Interviewer: The target is an ArsR family transcriptional regulator from Hyphomonadaceae: MNDEIASSAFAALGHPNRIRVLRMLVRAGPDGLTVTSLRERLGVPATTFAHHLKALAEAKLVIQDKRGRELYSTANYPLIRDLASFLMVECCVDSACPPQIMETEKNLS

The starting binder is an antibody Fv, numbered sequentially along each chain: VH: EVKLEESGGGLVQPGGSMKLSCAASGFTLSDYFMNWVRQSPEKGLEWVAEIDPDGRPDAIYYAESVKERFTILRDDSKSSVYLQMNSLRAEDTGIYYCSRMEEVDPTLYRFVMDVWGAGTTVTVSS VL: DIQMTQSPTSLSASVGETVTITCRTSENVYDRLTWYQQKQGKSPQVLVYNADNLKDGVPSRFSGSGSGTQYSLKINSLQPEDFGTYYCQHTYSKTITFGGGTKLEIK

Backbone model:
């Protein structure tokens, strides 16, 4: 994970609706949701939804799979985990680190 | 030029069999969903069957009225789609069109039947 | 199967008039609704997809609207080439269904 990859992913999450979409997919599990089901749950116009989904897919936070005439979206769980760990890597290396912060870093890795 | 040409229609007795052919030209058939749609004065347009692009043989769908009697087939090496029709009934009479599904919205993954042939007439009569 | 109910079944109108055709679905098809035009002796042609998107090359006097279970096709300022039969279609489920058609005739 480098700063450029992490920056692109976090920029894609810089909108409340994109966070909502990603969280819906995280909760749905590895089977994912259809594009139709995602749009229905989010409740926004088609063009707005398309822009949000495209941004998440380009940042690779969402993986898309074509199954017949349906498009399924799934959360990229490995990338999401790596982003969380990336923020906490080298926690407190320049100072004394309290036990609570050390436990947080272990739980994210 | 993108083009579809149906053939193989004609007169057949009830209980008989017939195979329709659809020759495709001007595009790569293996990239597209392909459909058969029939038309009669009584029912108008009626979807019959769909076959997915290459590599998905388990995504073949039939209208309930033709299920277990009709089989849709594709041969991408010959740029052709077929409809094998068995146990034909009078209500199967109509004009049979072959149609191509075009993706018109890649973000929402939406399709229309953009290219149709001129049709081939099937008449089931004693 | 999703039921598709078109109305009217037939319609007579003069050149220059505006007409509206409706399509009702038995359940939500989430804008996966397409309008086709079929001129006599010809195969169908796409007019409108995704409920309200005009296919390239279709005149702007055609417009689609609606959502959920109710959709409409409007034709402003009818031209002689607009007479024919119009069909709605959904592609939401694994099966595809057409409406019964609306025959538009010159008065």
């Amino acid at each position: 994970m480098n700063d450029e990859i992490a920056s692109s992913a976090f920029a894609a999450l810089g909108h409340p609706n994109r966070i909502r979409v990603l969280r819906m997919l995280v909760r749905a599990g590895p089977d994912g949701l259809t594009v139709t089901s995602l749009r229905e749950r989010l409740g926004v116009p088609a063009t707005t939804f398309a822009h949000h989904l495209k941004a998440l897919a380009e940042a690779k936070l969402v993986i898309q799979d074509k199954r017949g005439r349906e498009l399924y979206s799934t959360a990229n769980y490995p990338l999401i985990r790596d982003l969380a760990s990336f923020l906490m890597v080298e926690c407190c290396v320049d100072s004394a680190c309290p036990p609570q912060i050390m436990e947080t870093e272990k739980n994210l890795s | 030029e993108v083009k579809l040409e149906e053939s193989g229609g004609g007169l057949v007795q009830p209980g008989g069999s017939m195979k329709l052919s659809c020759a495709a030209s001007g595009f790569t058939l293996s990239d597209y969903f392909m459909n058969w749609v029939r038309q009669s004065p009584e029912k108008g347009l009626e979807w019959v069957a769909e076959i997915d692009p290459d590599g998905r043989p388990d995504a073949i769908y039939y209208a309930e009225s033709v299920k277990e009697r009709f089989t849709i087939l594709r041969d991408d090496s010959k740029s052709s789609v077929y409809l094998q029709m068995n146990s034909l009934r009078a209500e199967d009479t109509g004009i049979y069109y072959c149609s191509r599904m075009e993706e018109v919205d890649p973000t929402l993954y939406r399709f229309v039947m953009d290219v149709w042939g001129a049709g081939t007439t099937v008449t089931v009569s004693s | 199967d999703i039921q598709m109910t078109q109305s009217p079944t037939s319609l007579s109108a003069s050149v220059g008039e505006t007409v509206t055709i409706t399509c009702r679905t038995s359940e939500n098809v989430y804008d996966r609704l397409t309008w086709y035009q079929q001129k006599q002796g010809k195969s169908p042609q796409v007019l409108v997809y995704n409920a309200d998107n005009l296919k390239d090359g279709v005149p702007s006097r055609f417009s689609g609207s609606g959502s959920g279970t109710q959709y409409s096709l409007k034709i402003n300022s009818l031209q002689p080439e607009d007479f024919g039969t119009y069909y709605c279609q959904h592609t939401y489920s694994k099966t595809i269904t057409f409406g019964g058609g609306t025959k538009l005739e010159i008065k």

What does the site look like?

Designer: The target offers helical residues, including Thr36, Arg39, Glu40 and Ala50, and a loop carrying Gly68 and Arg69, flanked by strand residues Lys66, Glu70 and Leu71. Both antibody chains surround Arg69, which forms a salt bridge with heavy Glu50. All structures and binding effects here are computed predictions, not laboratory measurements.

Interviewer: The first trial is heavy Tyr109→Trp, in CDR-H3. What happens?

Designer: It is predicted to be damaging. The tyrosine lies against the target's Lys66, Arg69, Glu70 and Leu71 and hydrogen-bonds to the Gly68 backbone. Tryptophan yields no reliable pose, perhaps because its larger ring fits this space poorly.

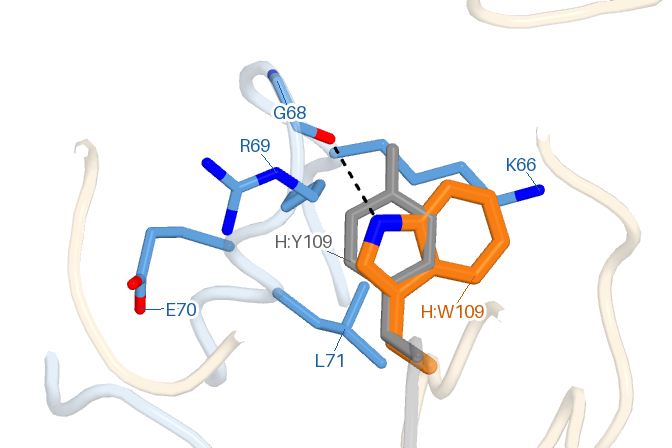
Heavy Tyr109→Trp near target Lys66, Arg69 and Glu70, with the old side chain gray, the new one orange and target residues blue. Dashes in these pictures mark polar contacts in a single prediction; the text goes by what most predictions agree on, which may be fewer bonds.

Interviewer: And heavy Arg110→Asn, next door?

Designer: That is predicted to be tolerated, without a gain. It removes a positive charge near the target's Arg39, but the resulting pose is uncertain, so any relief of repulsion is unconfirmed. The starting design remains the running best.

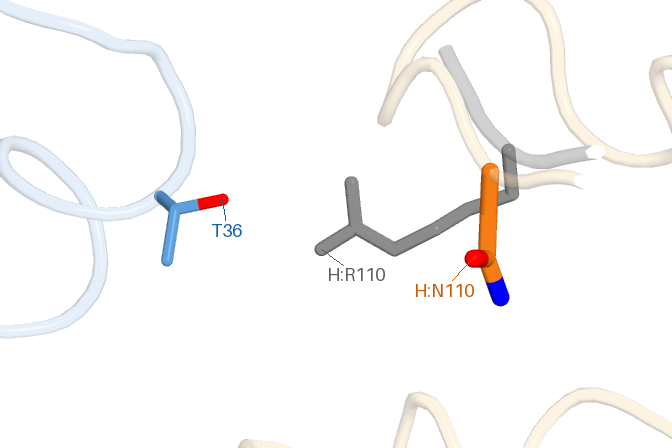
Heavy Arg110→Asn with target Thr36.

Interviewer: What about heavy Leu108→Tyr and Tyr109→Trp with light Tyr30→Lys and Arg32→Lys?

Designer: This variant is less likely to bind, by the model, and is dropped. Originally, heavy Leu108 touches Ala50, light Tyr30 hydrogen-bonds to Glu40, and light Arg32 pairs with Glu70. The new contacts cannot be placed. The tryptophan is already unfavorable alone, so the others cannot be judged.

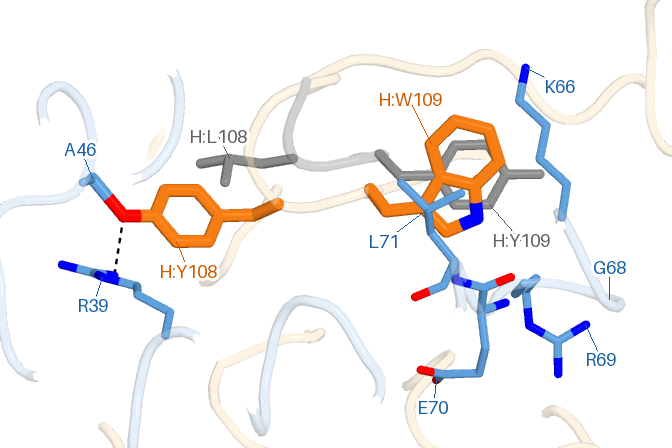
Heavy Tyr109→Trp and Leu108→Tyr near target Ala46, Lys66 and Arg69.

Interviewer: How does heavy Thr107→Ile fare with light Tyr30→Trp, Arg32→Tyr and Tyr92→Leu?

Designer: The set is predicted to be highly advantageous and becomes the running best. Heavy Ile107 keeps the Ala50 contact and also reaches Lys54. Light Trp30 gives up the hydrogen bond to Glu40 but covers Thr36, Arg39 and Glu40, with a backbone hydrogen bond to Arg39. Light Tyr32 rests against Thr36, replacing arginine's hydrogen bond there and its salt bridge to Glu70. Light Leu92 only grazes Thr36.

Elsewhere, heavy Met101 now meets Arg69, and heavy Glu103 pairs with Lys66. Broader packing against the helices plausibly helps, but this trial cannot apportion credit.

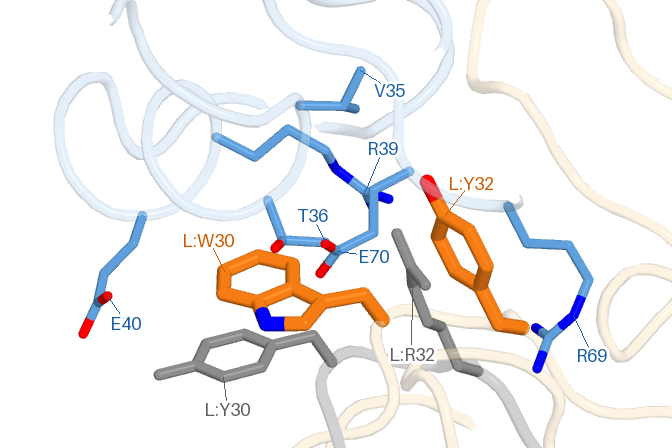
Light Tyr30→Trp and Arg32→Tyr near target Thr36, Arg39, Glu40 and Glu70.

Interviewer: From there, what of heavy Phe33→Tyr and Ile107→Thr with light Thr91→Ser and Ser93→Leu?

Designer: The model makes binding far less likely and finds no dependable arrangement. In the running best, heavy Phe33 lies against Gly68 and Arg69, while light Thr91 and Ser93 make backbone hydrogen bonds to Arg69. Disturbing that enclosure could hurt, as could shrinking heavy Ile107 beside Lys54.

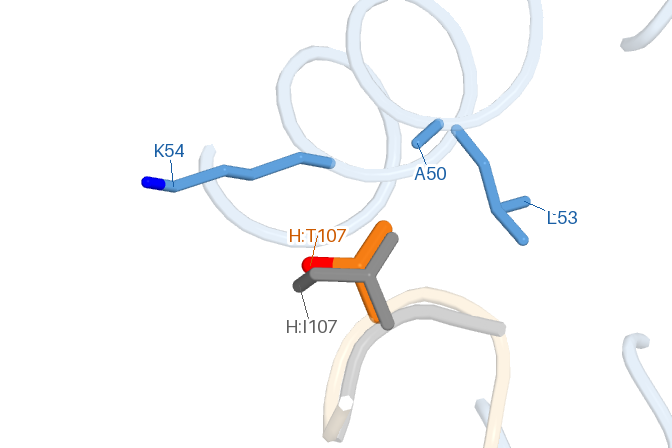
Heavy Ile107→Thr near target Ala50, Leu53 and Lys54.

Interviewer: Suppose heavy Phe33→His and Ile107→Thr accompany light Tyr32→Arg and Lys55→Glu?

Designer: That is predicted to be severely damaging, with the pose unresolved. Light Lys55 has no stable target contact to lose. The other substitutions put more polar side chains against the Arg69 loop, Ala50 and Thr36, which may weaken packing, though their effects are inseparable here.

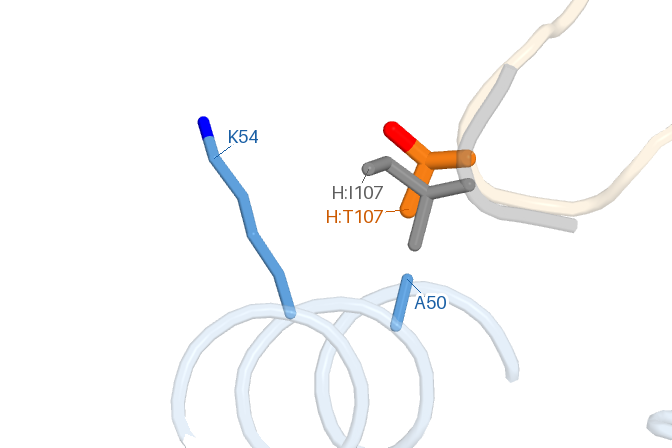
Heavy Ile107→Thr beside target Ala50 and Lys54.

Interviewer: What comes of light Tyr32→Ala with Leu92→Tyr?

Designer: The pair is much less likely to bind, by the model. Light Tyr92 gains packing with Thr36 and a hydrogen bond to Glu40, but light Ala32 no longer holds onto the target. Light Trp30 also loses Thr36, and heavy Met101 loses Arg69. The new hydrogen bond apparently cannot offset those losses.

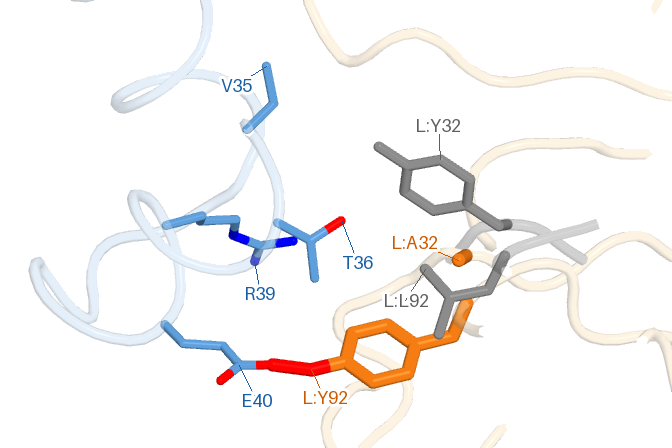
Light Leu92→Tyr and Tyr32→Ala near target Thr36, Arg39 and Glu40.

Interviewer: And light Trp30→Tyr with Tyr32→Phe?

Designer: These are predicted to be very damaging, leaving no trustworthy pose. Both positions stay aromatic, so aromaticity alone seems insufficient around Thr36. Tryptophan's breadth across Arg39 and Glu40 may matter, or the tyrosine hydroxyl, or both.

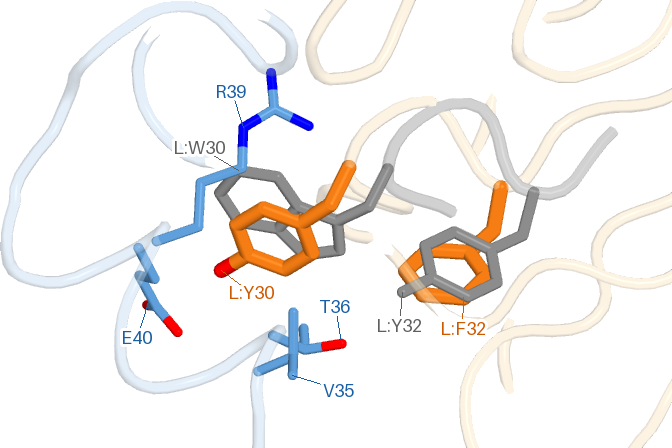
Light Trp30→Tyr and Tyr32→Phe near target Thr36, Arg39 and Glu40.

Interviewer: What does light Tyr32→Arg do alone?

Designer: It makes binding far less likely, by the model. Arginine recovers the salt bridge to Glu70, but the Thr36 packing disappears, along with heavy Met101's contact with Arg69 and heavy Glu103's salt bridge to Lys66. This isolates tyrosine's value and suggests that it supports the fit of both chains.

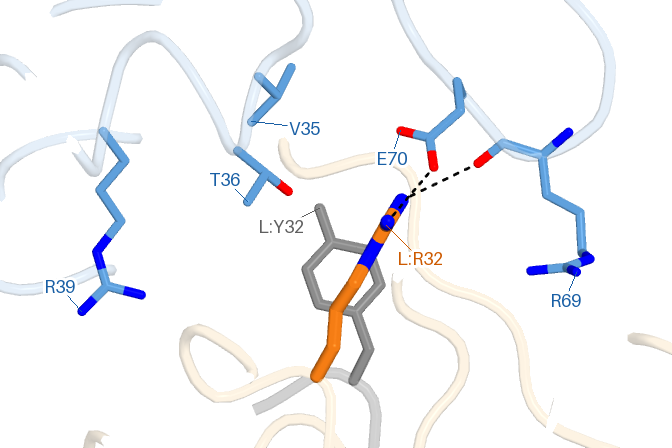
Light Tyr32→Arg near target Thr36, Arg69 and Glu70.

Interviewer: How about light Asp31→Ile with Ile96→Leu?

Designer: The prediction is strongly damaging, and the contacts cannot be resolved. Isoleucine cannot replace light Asp31's salt bridge to Arg39, while leucine changes the branching where light Ile96 meets Arg69. The lost charge is a plausible cause, but neither substitution is isolated.

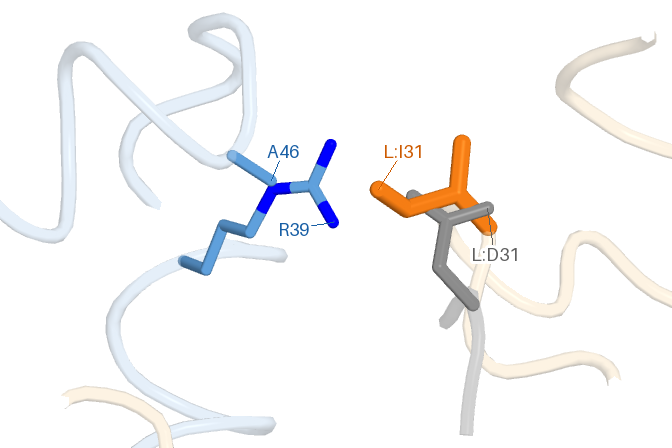
Light Asp31→Ile near target Arg39 and Ala46.

Interviewer: What about heavy Asp54→Gly, in CDR-H2?

Designer: This design is more likely to bind, by the model, and becomes the running best. Neither residue consistently touches the target, so contacts do not explain the gain. Glycine might let the loop settle differently.

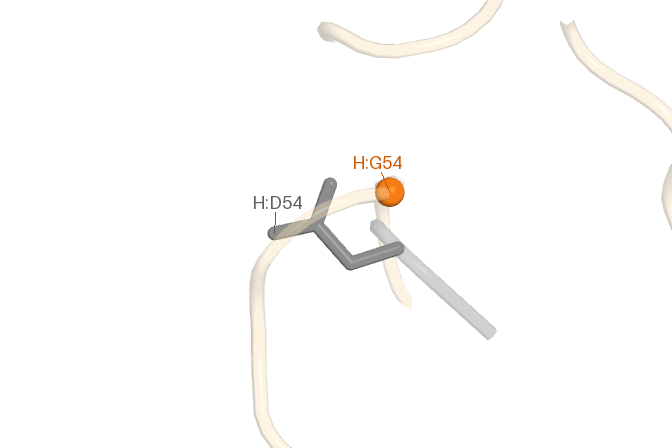
Heavy Asp54→Gly, with no target residue close enough to be drawn.

Interviewer: Then heavy Arg56→Ala, Tyr109→Val and Phe111→Tyr with light Tyr32→Arg?

Designer: Together they are predicted to be highly damaging, with no credible placement. Heavy Arg56 only brushes Lys66 and Gly68, but heavy Tyr109 and Phe111 both press against Arg69. Valine removes a broad ring, and tyrosine adds a hydroxyl. Light Arg32 could account for the decline by itself.

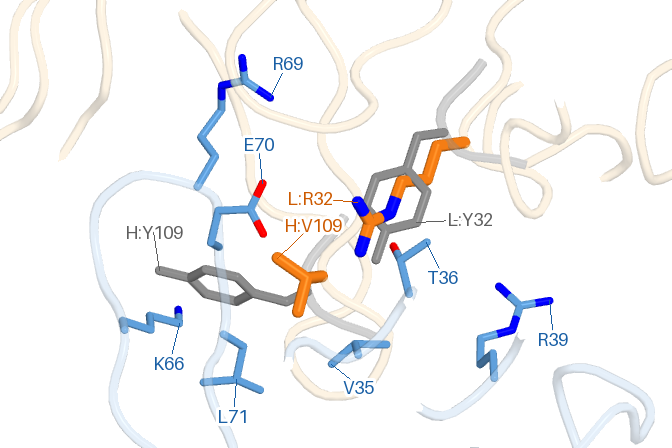
Heavy Tyr109→Val and light Tyr32→Arg near target Thr36, Lys66, Arg69 and Glu70.

Interviewer: And heavy Phe33→Tyr, Leu108→Arg and Tyr109→Glu with light Ser93→Val?

Designer: Binding is much less likely, by the model, and no pose is convincing. Heavy Leu108 sits on a nonpolar patch of Ala46, Phe49 and Ala50, probably a poor home for arginine. Glutamate at heavy 109 removes the ring and could repel Glu70. The other two substitutions alter Arg69's surroundings, so blame cannot be assigned.

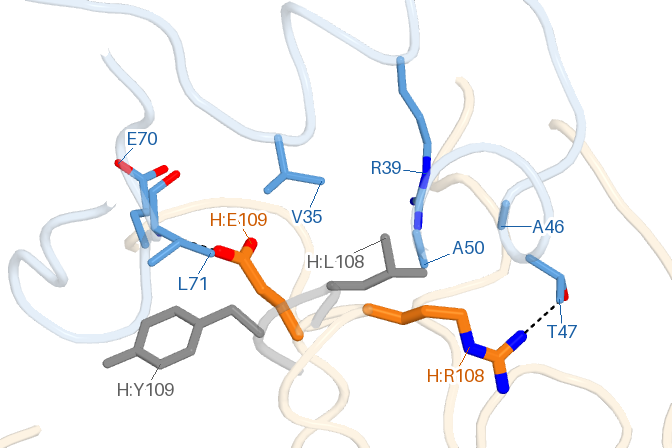
Heavy Tyr109→Glu and Leu108→Arg near target Ala46, Ala50, Glu70 and Leu71.

Interviewer: What happens with light Leu92→Ile?

Designer: It is predicted to be tolerated, leaving the running best unchanged. Leucine skims Thr36 and Arg69, and isoleucine skims only Thr36. With so little contact, branching seems unimportant.

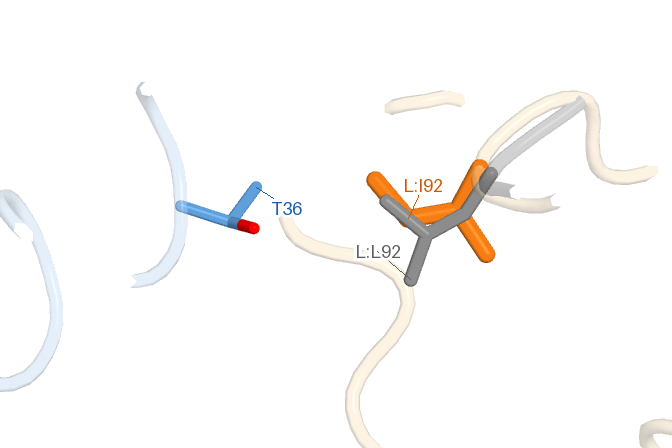
Light Leu92→Ile beside target Thr36.

Interviewer: And heavy Val112→Ala with light Ser93→Gly?

Designer: The pair is predicted to be advantageous and is kept. Heavy 112 has no lasting target contact either way. Light Gly93 retains the backbone hydrogen bond to Arg69, while light Lys94 loses its own. Smaller side chains might ease the loops' fit, but the contacts explain neither the gain nor which substitution supplies it.

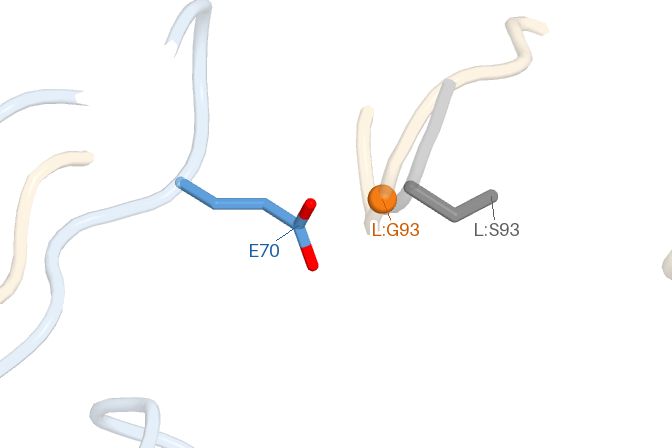
Light Ser93→Gly near target Glu70.

Interviewer: Which design is best overall?

Designer: That last one, which is far more likely to bind than the start, by the model, and has a confidently predicted interface. It carries heavy Asp54→Gly, Thr107→Ile and Val112→Ala, plus light Tyr30→Trp, Arg32→Tyr, Tyr92→Leu and Ser93→Gly: VH: EVKLEESGGGLVQPGGSMKLSCAASGFTLSDYFMNWVRQSPEKGLEWVAEIDPGGRPDAIYYAESVKERFTILRDDSKSSVYLQMNSLRAEDTGIYYCSRMEEVDPILYRFAMDVWGAGTTVTVSS VL: DIQMTQSPTSLSASVGETVTITCRTSENVWDYLTWYQQKQGKSPQVLVYNADNLKDGVPSRFSGSGSGTQYSLKINSLQPEDFGTYYCQHTLGKTITFGGGTKLEIK

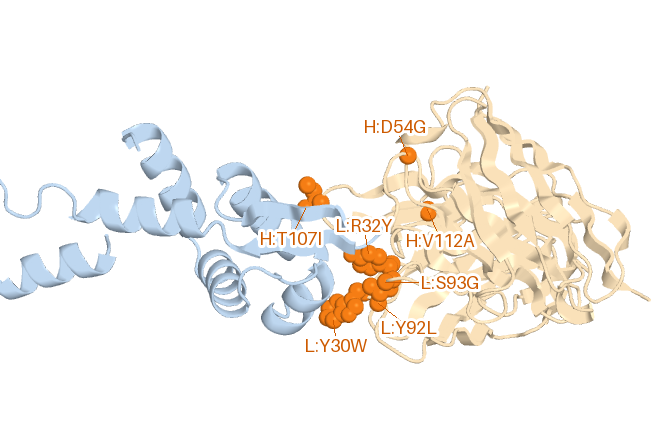
The whole final complex, with the target pale blue, the binder pale orange and side chains that differ from the start as orange spheres.

Interviewer: So what does this target want from a binder?

Designer: The predictions favor enclosing its Arg69 with heavy Phe33, Met101, Tyr109 and Phe111 and light Ile96, supported by acidic heavy Glu50 and the backbones of light 91 and 93. Acidic light Asp31 and heavy Glu103 complement Arg39 and Lys66. Along the helices, the favored design places aliphatic heavy Ile107 and Leu108 around Ala50, and light Trp30 and Tyr32 over Thr36. Light 92 accepts leucine or isoleucine, and glycine is favored over aspartate at heavy 54.

The clearest things to avoid are tryptophan at heavy 109 and arginine in place of light Tyr32. Combinations that shrink the packing residues, make them more polar or remove light Asp31's charge also fare poorly in the predictions, though the individual causes remain uncertain.